Substitution record for a computed minibinder against a GIY-YIG domain-containing protein

The target was a GIY-YIG domain-containing protein from Gimesia; the sequence used may be one domain of it.

Target sequence: MVESRKIEVTALDVKEDDAADNPTEWFVYILRCADNSLYTGITTDLNRRCEQHNAGTASRYTRSRLPVTMVYHEIQATRNVALKRELEIKAMSRKVKEELIESVK

Starting binder sequence (86 residues): QNEEEEEEALNFISDIIFDRLAPRFERGEIDEEEAEAELEAKLSGEENRFRRKAWNLFLRLFPDDSPAELRSLLIEGMKEYVAAQQ

Structures and outcomes alike were computed: a model's prediction of the complex, not a laboratory assay, decided every comparison below.

The first round tested Glu7→Tyr in helix 1 of the binder. In the starting design, Glu7 packed against target Trp26 and Thr43, hydrogen-bonded to Thr43 and to the backbone of Thr44, and formed salt bridges with target Arg48 and Arg49. Under the Glu7→Tyr variant, interaction with the target was predicted to be strongly disfavoured, and the starting design remained the baseline. The model did not settle on a placement for Tyr7, so no new contacts can be described. A likely reason is that tyrosine, being neutral, could not replace the negative charge facing two arginines.

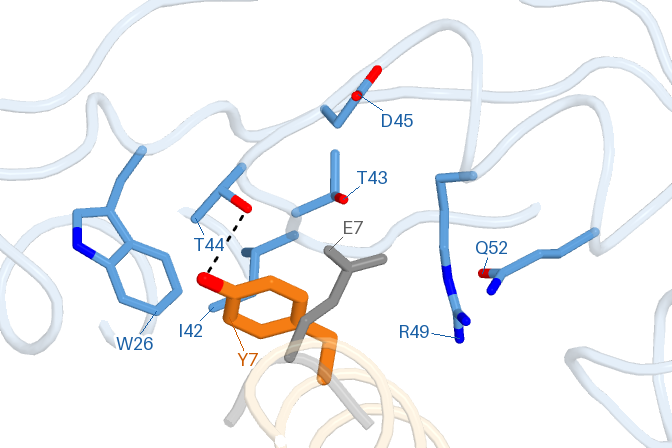
Close-up of Glu7→Tyr with target Trp26, Thr43, Thr44 and Arg49; the old side chain is gray, the new one orange and the target's residues blue. Throughout, dashed lines are the polar contacts of just the one model drawn; only those that persist from model to model count as bonds in the text.

The second round tested Asn11→Lys, one helical turn further along helix 1. Asn11 hydrogen-bonded to the backbone of target Ile42 and packed against target Arg49. The Asn11→Lys variant was predicted to show far weaker binding than the baseline, which was kept. No reliable position was obtained for Lys11. The loss may reflect the placing of a positive charge near Arg49, where a neutral polar side chain had been accommodated.

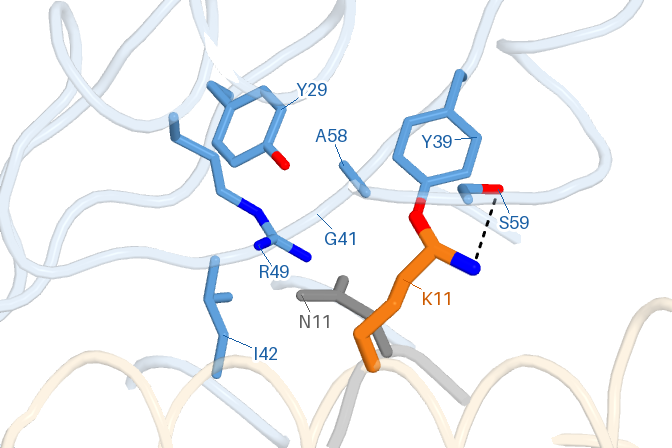
Close-up of Asn11→Lys with target Ile42, Arg49 and neighbouring residues.

The third round tested Asp19→Val, also in helix 1, where Asp19 had formed a salt bridge with target Arg60. The interaction between the target and the Asp19→Val variant was predicted to benefit, and the variant became the new baseline. Val19 packed against target Arg60 and Tyr61. Elsewhere, binder Glu6 gained packing and a salt bridge with target Arg79, while Glu4 lost its hydrogen bond to target Gln52. The nonpolar side chain probably suited the surface beside Tyr61 better than the charged one, even at the cost of a salt bridge.

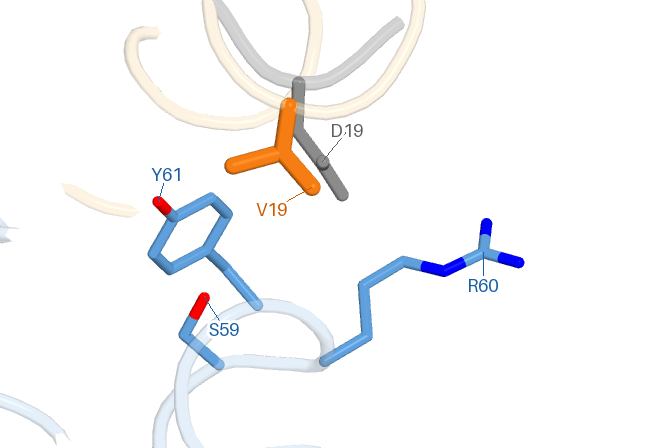
Close-up of Asp19→Val with target Ser59, Arg60 and Tyr61.

The fourth round combined Val19→Asp, restoring the original residue, with Asp65→Glu in a binder loop. Val19 packed against target Arg60 and Tyr61; Asp65 had no steady contact with the target. Computed for Val19→Asp/Asp65→Glu was weaker binding to the target, and the baseline stood. Asp19 now made only marginal contact with Arg60 and Tyr61, and Glu65 made none that lasted. Lost nonpolar packing at position 19 is the likelier explanation, in keeping with the previous round, although the pair was not separated.

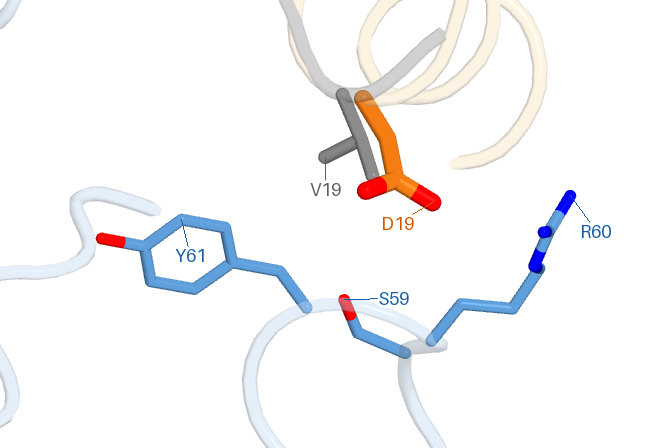
Close-up of Val19→Asp with target Ser59, Arg60 and Tyr61.

The fifth round combined Phe18→Thr and Arg20→Glu, both in helix 1. Phe18 packed against target Leu87 and Lys90, while Arg20 lay close to target Arg60, a residue of like charge. Computationally, the binder carrying Phe18→Thr/Arg20→Glu bound far less favourably than the baseline, which was retained. Thr18 kept contact with Lys90 but not Leu87, and Glu20 had no steady target contact. Binder Glu6 also lost its packing on target Trp26 and Arg79. The smaller, more polar threonine may have covered too little of the nonpolar surface, but the round could not assign the loss to either substitution.

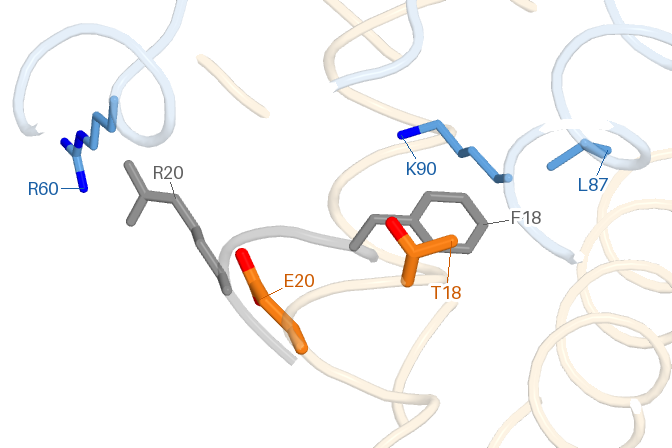
Close-up of Phe18→Thr/Arg20→Glu with target Arg60, Leu87 and Lys90.

The sixth round combined Phe18→Arg with Glu69→Phe in helix 4. Phe18 again packed against target Leu87 and Lys90; Glu69 had no steady target contact. Under the Phe18→Arg/Glu69→Phe variant, interaction with the target was predicted to be strongly disfavoured, leaving the baseline unchanged. Neither new side chain could be placed with confidence. Arginine would have brought a positive charge towards Lys90, a plausible contribution to the loss, though the effect of Phe69 was not isolated.

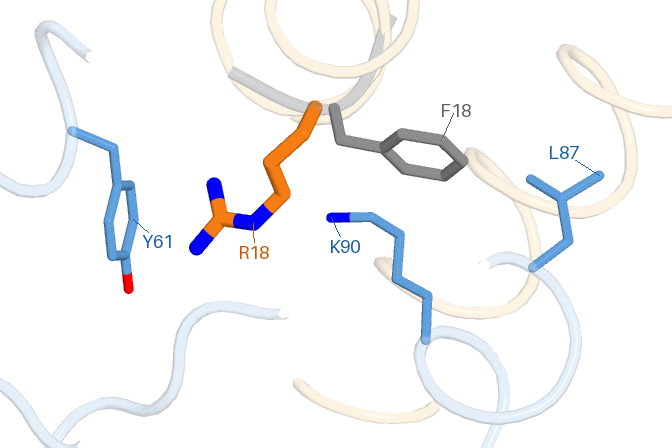
Close-up of Phe18→Arg, the variant laid onto the earlier design's pose, with target Tyr61, Leu87 and Lys90.

The seventh round combined Glu5→Asp and Glu7→Asp in helix 1. Glu5 had no steady target contact, whereas Glu7 packed against target Trp26 and Thr43, hydrogen-bonded to Thr43 and Thr44, and formed salt bridges with Arg48 and Arg49. The Glu5→Asp/Glu7→Asp variant was predicted to bind much more weakly than the baseline, which was not replaced. The model gave no dependable placement for either aspartate. Aspartate keeps the negative charge but is shorter, so reach may have mattered at position 7; the pairing leaves this unproven.

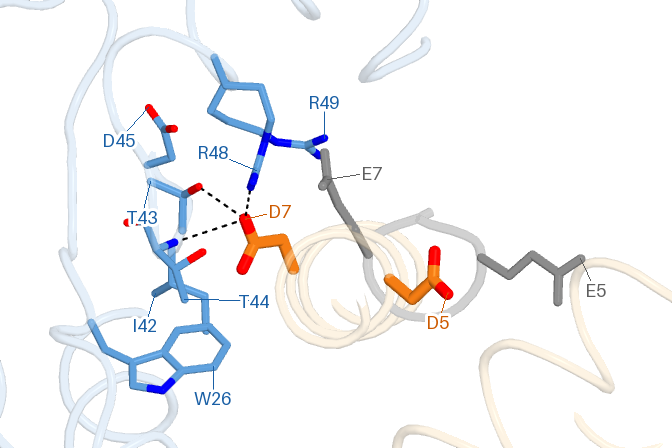
Close-up of Glu7→Asp/Glu5→Asp with target Trp26, Thr43, Thr44, Arg48 and Arg49.

The eighth round combined Phe12→Glu and Phe18→Arg, both in helix 1. Phe12 had no steady contact with the target, while Phe18 packed against target Leu87 and Lys90. The interaction between the target and the Phe12→Glu/Phe18→Arg variant was predicted to suffer badly, and the baseline was kept. Both new residues lacked a trustworthy position. Each substitution exchanged a large nonpolar side chain for a charged one, and the two effects could not be distinguished.

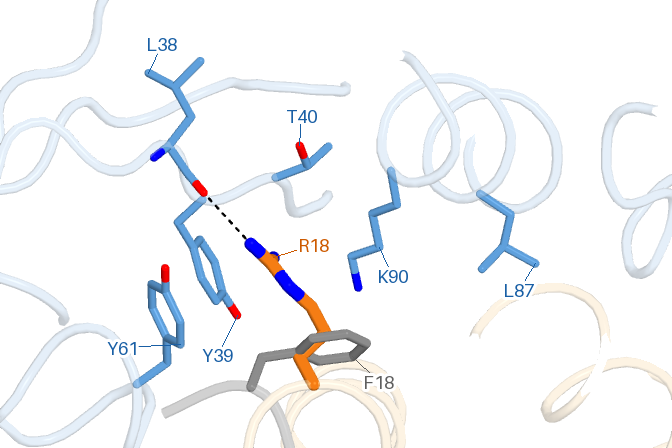
Close-up of Phe18→Arg with target Tyr61, Leu87, Lys90 and nearby strand residues.

The ninth round combined Ile17→Val in helix 1 with Ala54→Leu in helix 3. Neither original residue had a steady contact with the target. Computed for Ile17→Val/Ala54→Leu was tighter binding to the target, and both substitutions were carried into the new baseline. Neither Val17 nor Leu54 touched the target steadily either, so the contacts do not explain the gain, and it cannot be divided between the two.

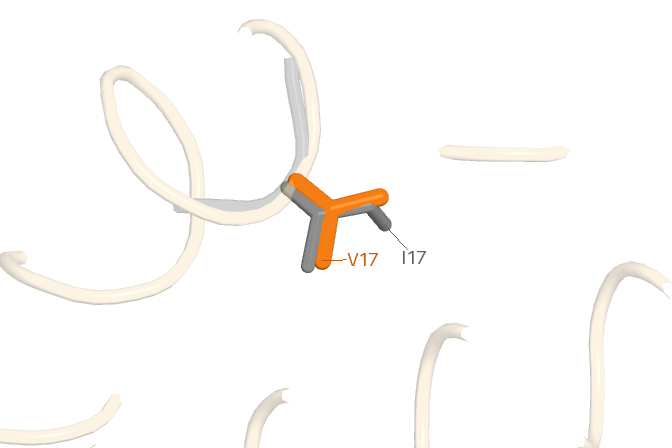
Close-up of Ile17→Val, with no target residue close enough to be drawn.

The tenth round combined Ser14→Gly in helix 1 with Phe62→Leu in a binder loop. Ser14 hydrogen-bonded to target Glu86, and Phe62 packed against target Asn80 and Leu83. Computationally, the binder carrying Ser14→Gly/Phe62→Leu bound far less favourably than the baseline, which stayed in place. No confident arrangement emerged for either residue. Glycine has no side chain with which to keep the hydrogen bond, and leucine lacks the aromatic ring of phenylalanine; either change, or both, may have contributed.

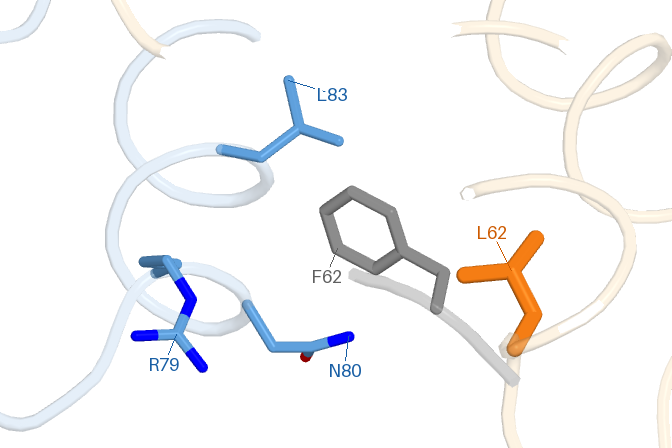
Close-up of Phe62→Leu, the variant laid onto the earlier design's pose, with target Arg79, Asn80 and Leu83.

The eleventh round combined Phe18→Val and Phe62→Tyr. Phe18 packed against target Leu87 and Lys90, and Phe62 against target Asn80 and Leu83. Under the Phe18→Val/Phe62→Tyr variant, interaction with the target was predicted to be strongly disfavoured, and the baseline was unchanged. Neither replacement was modelled in a settled position. Valine is nonpolar but much smaller than phenylalanine, and tyrosine adds a polar hydroxyl group; the shares of the two were not resolved.

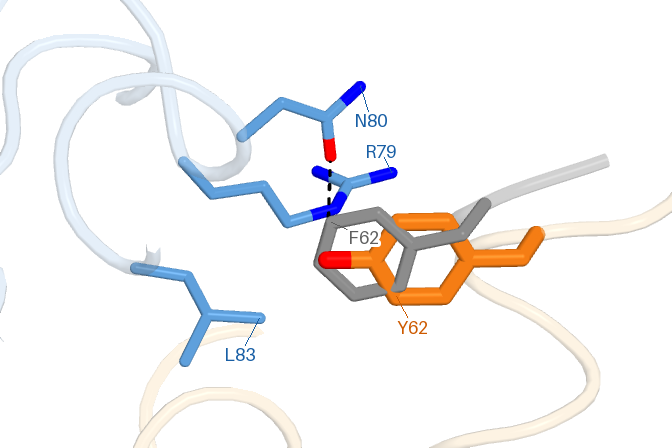
Close-up of Phe62→Tyr with target Arg79, Asn80 and Leu83.

The twelfth round combined Leu10→Ser in helix 1 with Leu73→Glu in helix 4. Leu10 packed against target Trp26 and Ile42, and Leu73 against target Leu87. The Leu10→Ser/Leu73→Glu variant was predicted to show far weaker binding than the baseline, which was kept. The new side chains had no well-defined placement. Both substitutions put polar groups where nonpolar side chains had met nonpolar target residues, which probably accounts for the loss jointly.

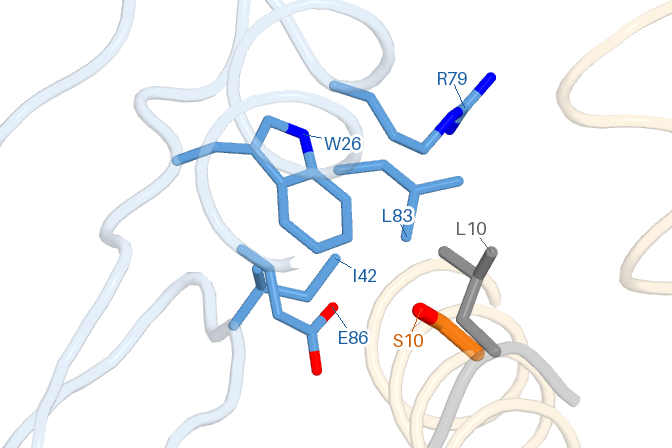
Close-up of Leu10→Ser with target Trp26, Ile42 and nearby helix residues.

The thirteenth round combined Phe18→Ile with Gln85→Leu in helix 4. Phe18 packed against target Leu87 and Lys90; Gln85 made only slight contact with target Lys97. The interaction between the target and the Phe18→Ile/Gln85→Leu variant was predicted to suffer badly, so the baseline remained. Neither residue was placed reliably. Isoleucine is nonpolar but not aromatic, which may have been insufficient at position 18, although Leu85 could also have played a part.

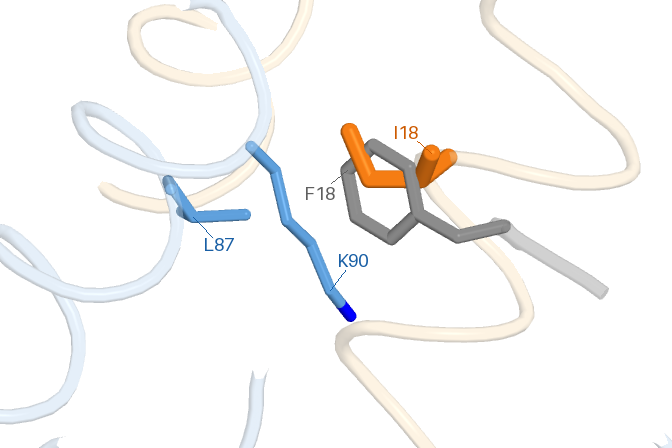
Close-up of Phe18→Ile with target Leu87 and Lys90.

The fourteenth round tested Val19→Ala alone. In the baseline, Val19 packed against target Tyr61. Computed for Val19→Ala was much weaker binding to the target, and valine was retained. Ala19 had no steady target contact, and binder Asp15 lost its contacts with target Tyr39 and Ser59. Alanine, though nonpolar, was probably too small to reach the surface that valine had covered.

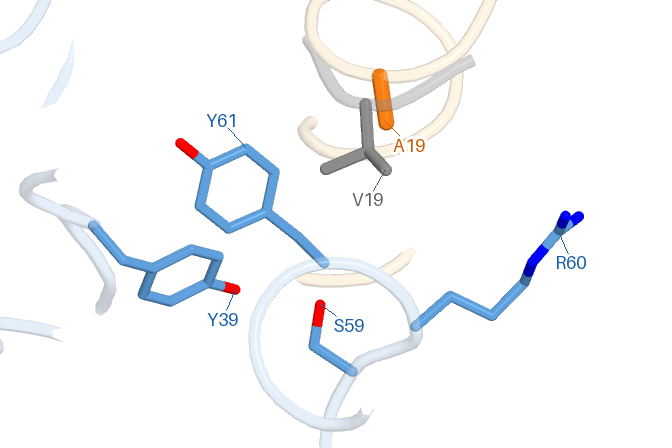
Close-up of Val19→Ala with target Tyr39, Ser59, Arg60 and Tyr61.

The fifteenth round combined Glu6→Gly in helix 1 with Leu73→Tyr in helix 4. Glu6 packed against target Trp26 and Arg79 and formed a salt bridge with Arg79; Leu73 packed against target Leu87. Computationally, the binder carrying Glu6→Gly/Leu73→Tyr bound far less favourably than the baseline, which was kept. Gly6 had no steady target contact, Tyr73 packed against target Lys84 instead of Leu87, and binder Glu3 lost its contacts with target Thr24. Loss of the charged side chain at position 6 is a plausible cause, but the change at position 73 was not excluded.

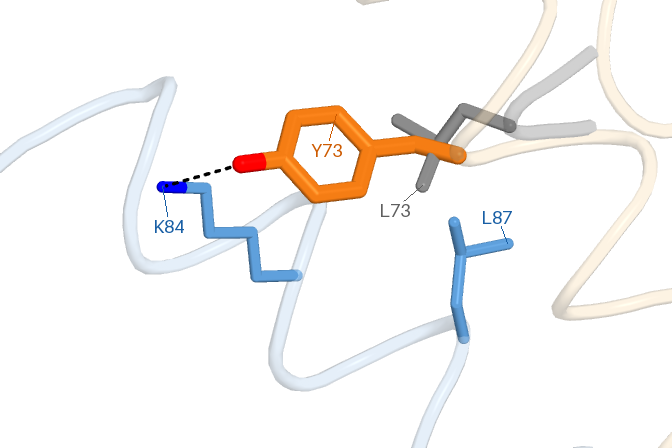
Close-up of Leu73→Tyr with target Lys84 and Leu87.

The sixteenth round combined Arg20→Glu in helix 1 with Glu80→Asn in helix 4. Arg20 packed against target Arg60 despite their like charges, and Glu80 made only slight contact with target Ala91. Under the Arg20→Glu/Glu80→Asn variant, interaction with the target was predicted to be favoured, and the variant became the new baseline. Glu20 and Asn80 each made only slight contact with the same target residues, while Val19 regained packing on Arg60. Relief of the repulsion between Arg20 and Arg60 may have helped, although the contribution of Asn80 was not isolated.

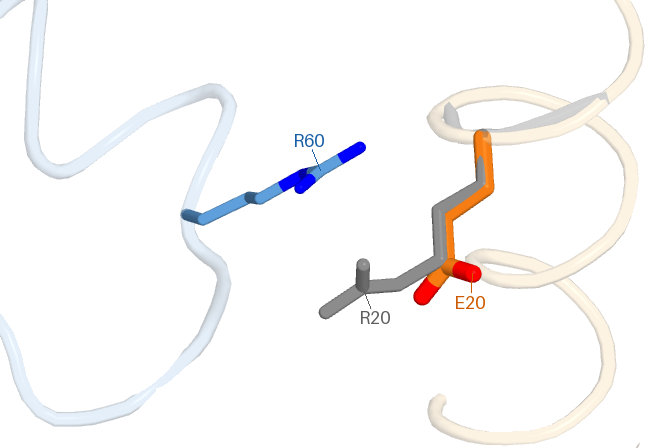
Close-up of Arg20→Glu, the old binder laid onto the new pose, with target Arg60.

The overall best design was this last baseline, which carried Val17, Val19, Glu20, Leu54 and Asn80 and was predicted to bind far better than the starting design.

Best binder sequence: QNEEEEEEALNFISDIVFVELAPRFERGEIDEEEAEAELEAKLSGEENRFRRKLWNLFLRLFPDDSPAELRSLLIEGMKNYVAAQQ

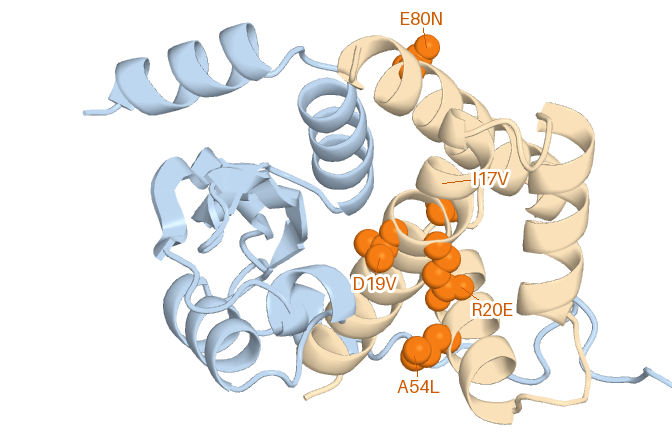
The whole complex, target pale blue and binder pale orange, with the side chains that differ from the start as orange spheres.

Taken together, the predictions favoured a binder whose first helix carries most of the interface. At position 7 they favoured glutamate, facing target Arg48 and Arg49: tyrosine alone was far worse, and aspartate was far worse in a pair. Position 11 favoured a neutral polar asparagine beside Ile42 and Arg49, and lysine was to be avoided. Position 19 favoured valine against Arg60 and Tyr61; alanine fell far short, and aspartate was weaker in both comparisons. Position 18 appeared to need phenylalanine against Leu87 and Lys90, since threonine, arginine, valine and isoleucine all accompanied large losses, though always alongside another substitution. The same caution applies to keeping glutamate at position 6 near Arg79, serine at 14 near Glu86, leucine at 10 and 73, and phenylalanine at 62. Near Arg60, glutamate at position 20 was compatible with a gain, and its earlier failure came together with the loss of Phe18. The predictions therefore favour acidic side chains towards the target's arginines, nonpolar ones of sufficient size over Trp26, Tyr61, Leu83 and Leu87, and no added positive charge beside Arg49 or Lys90.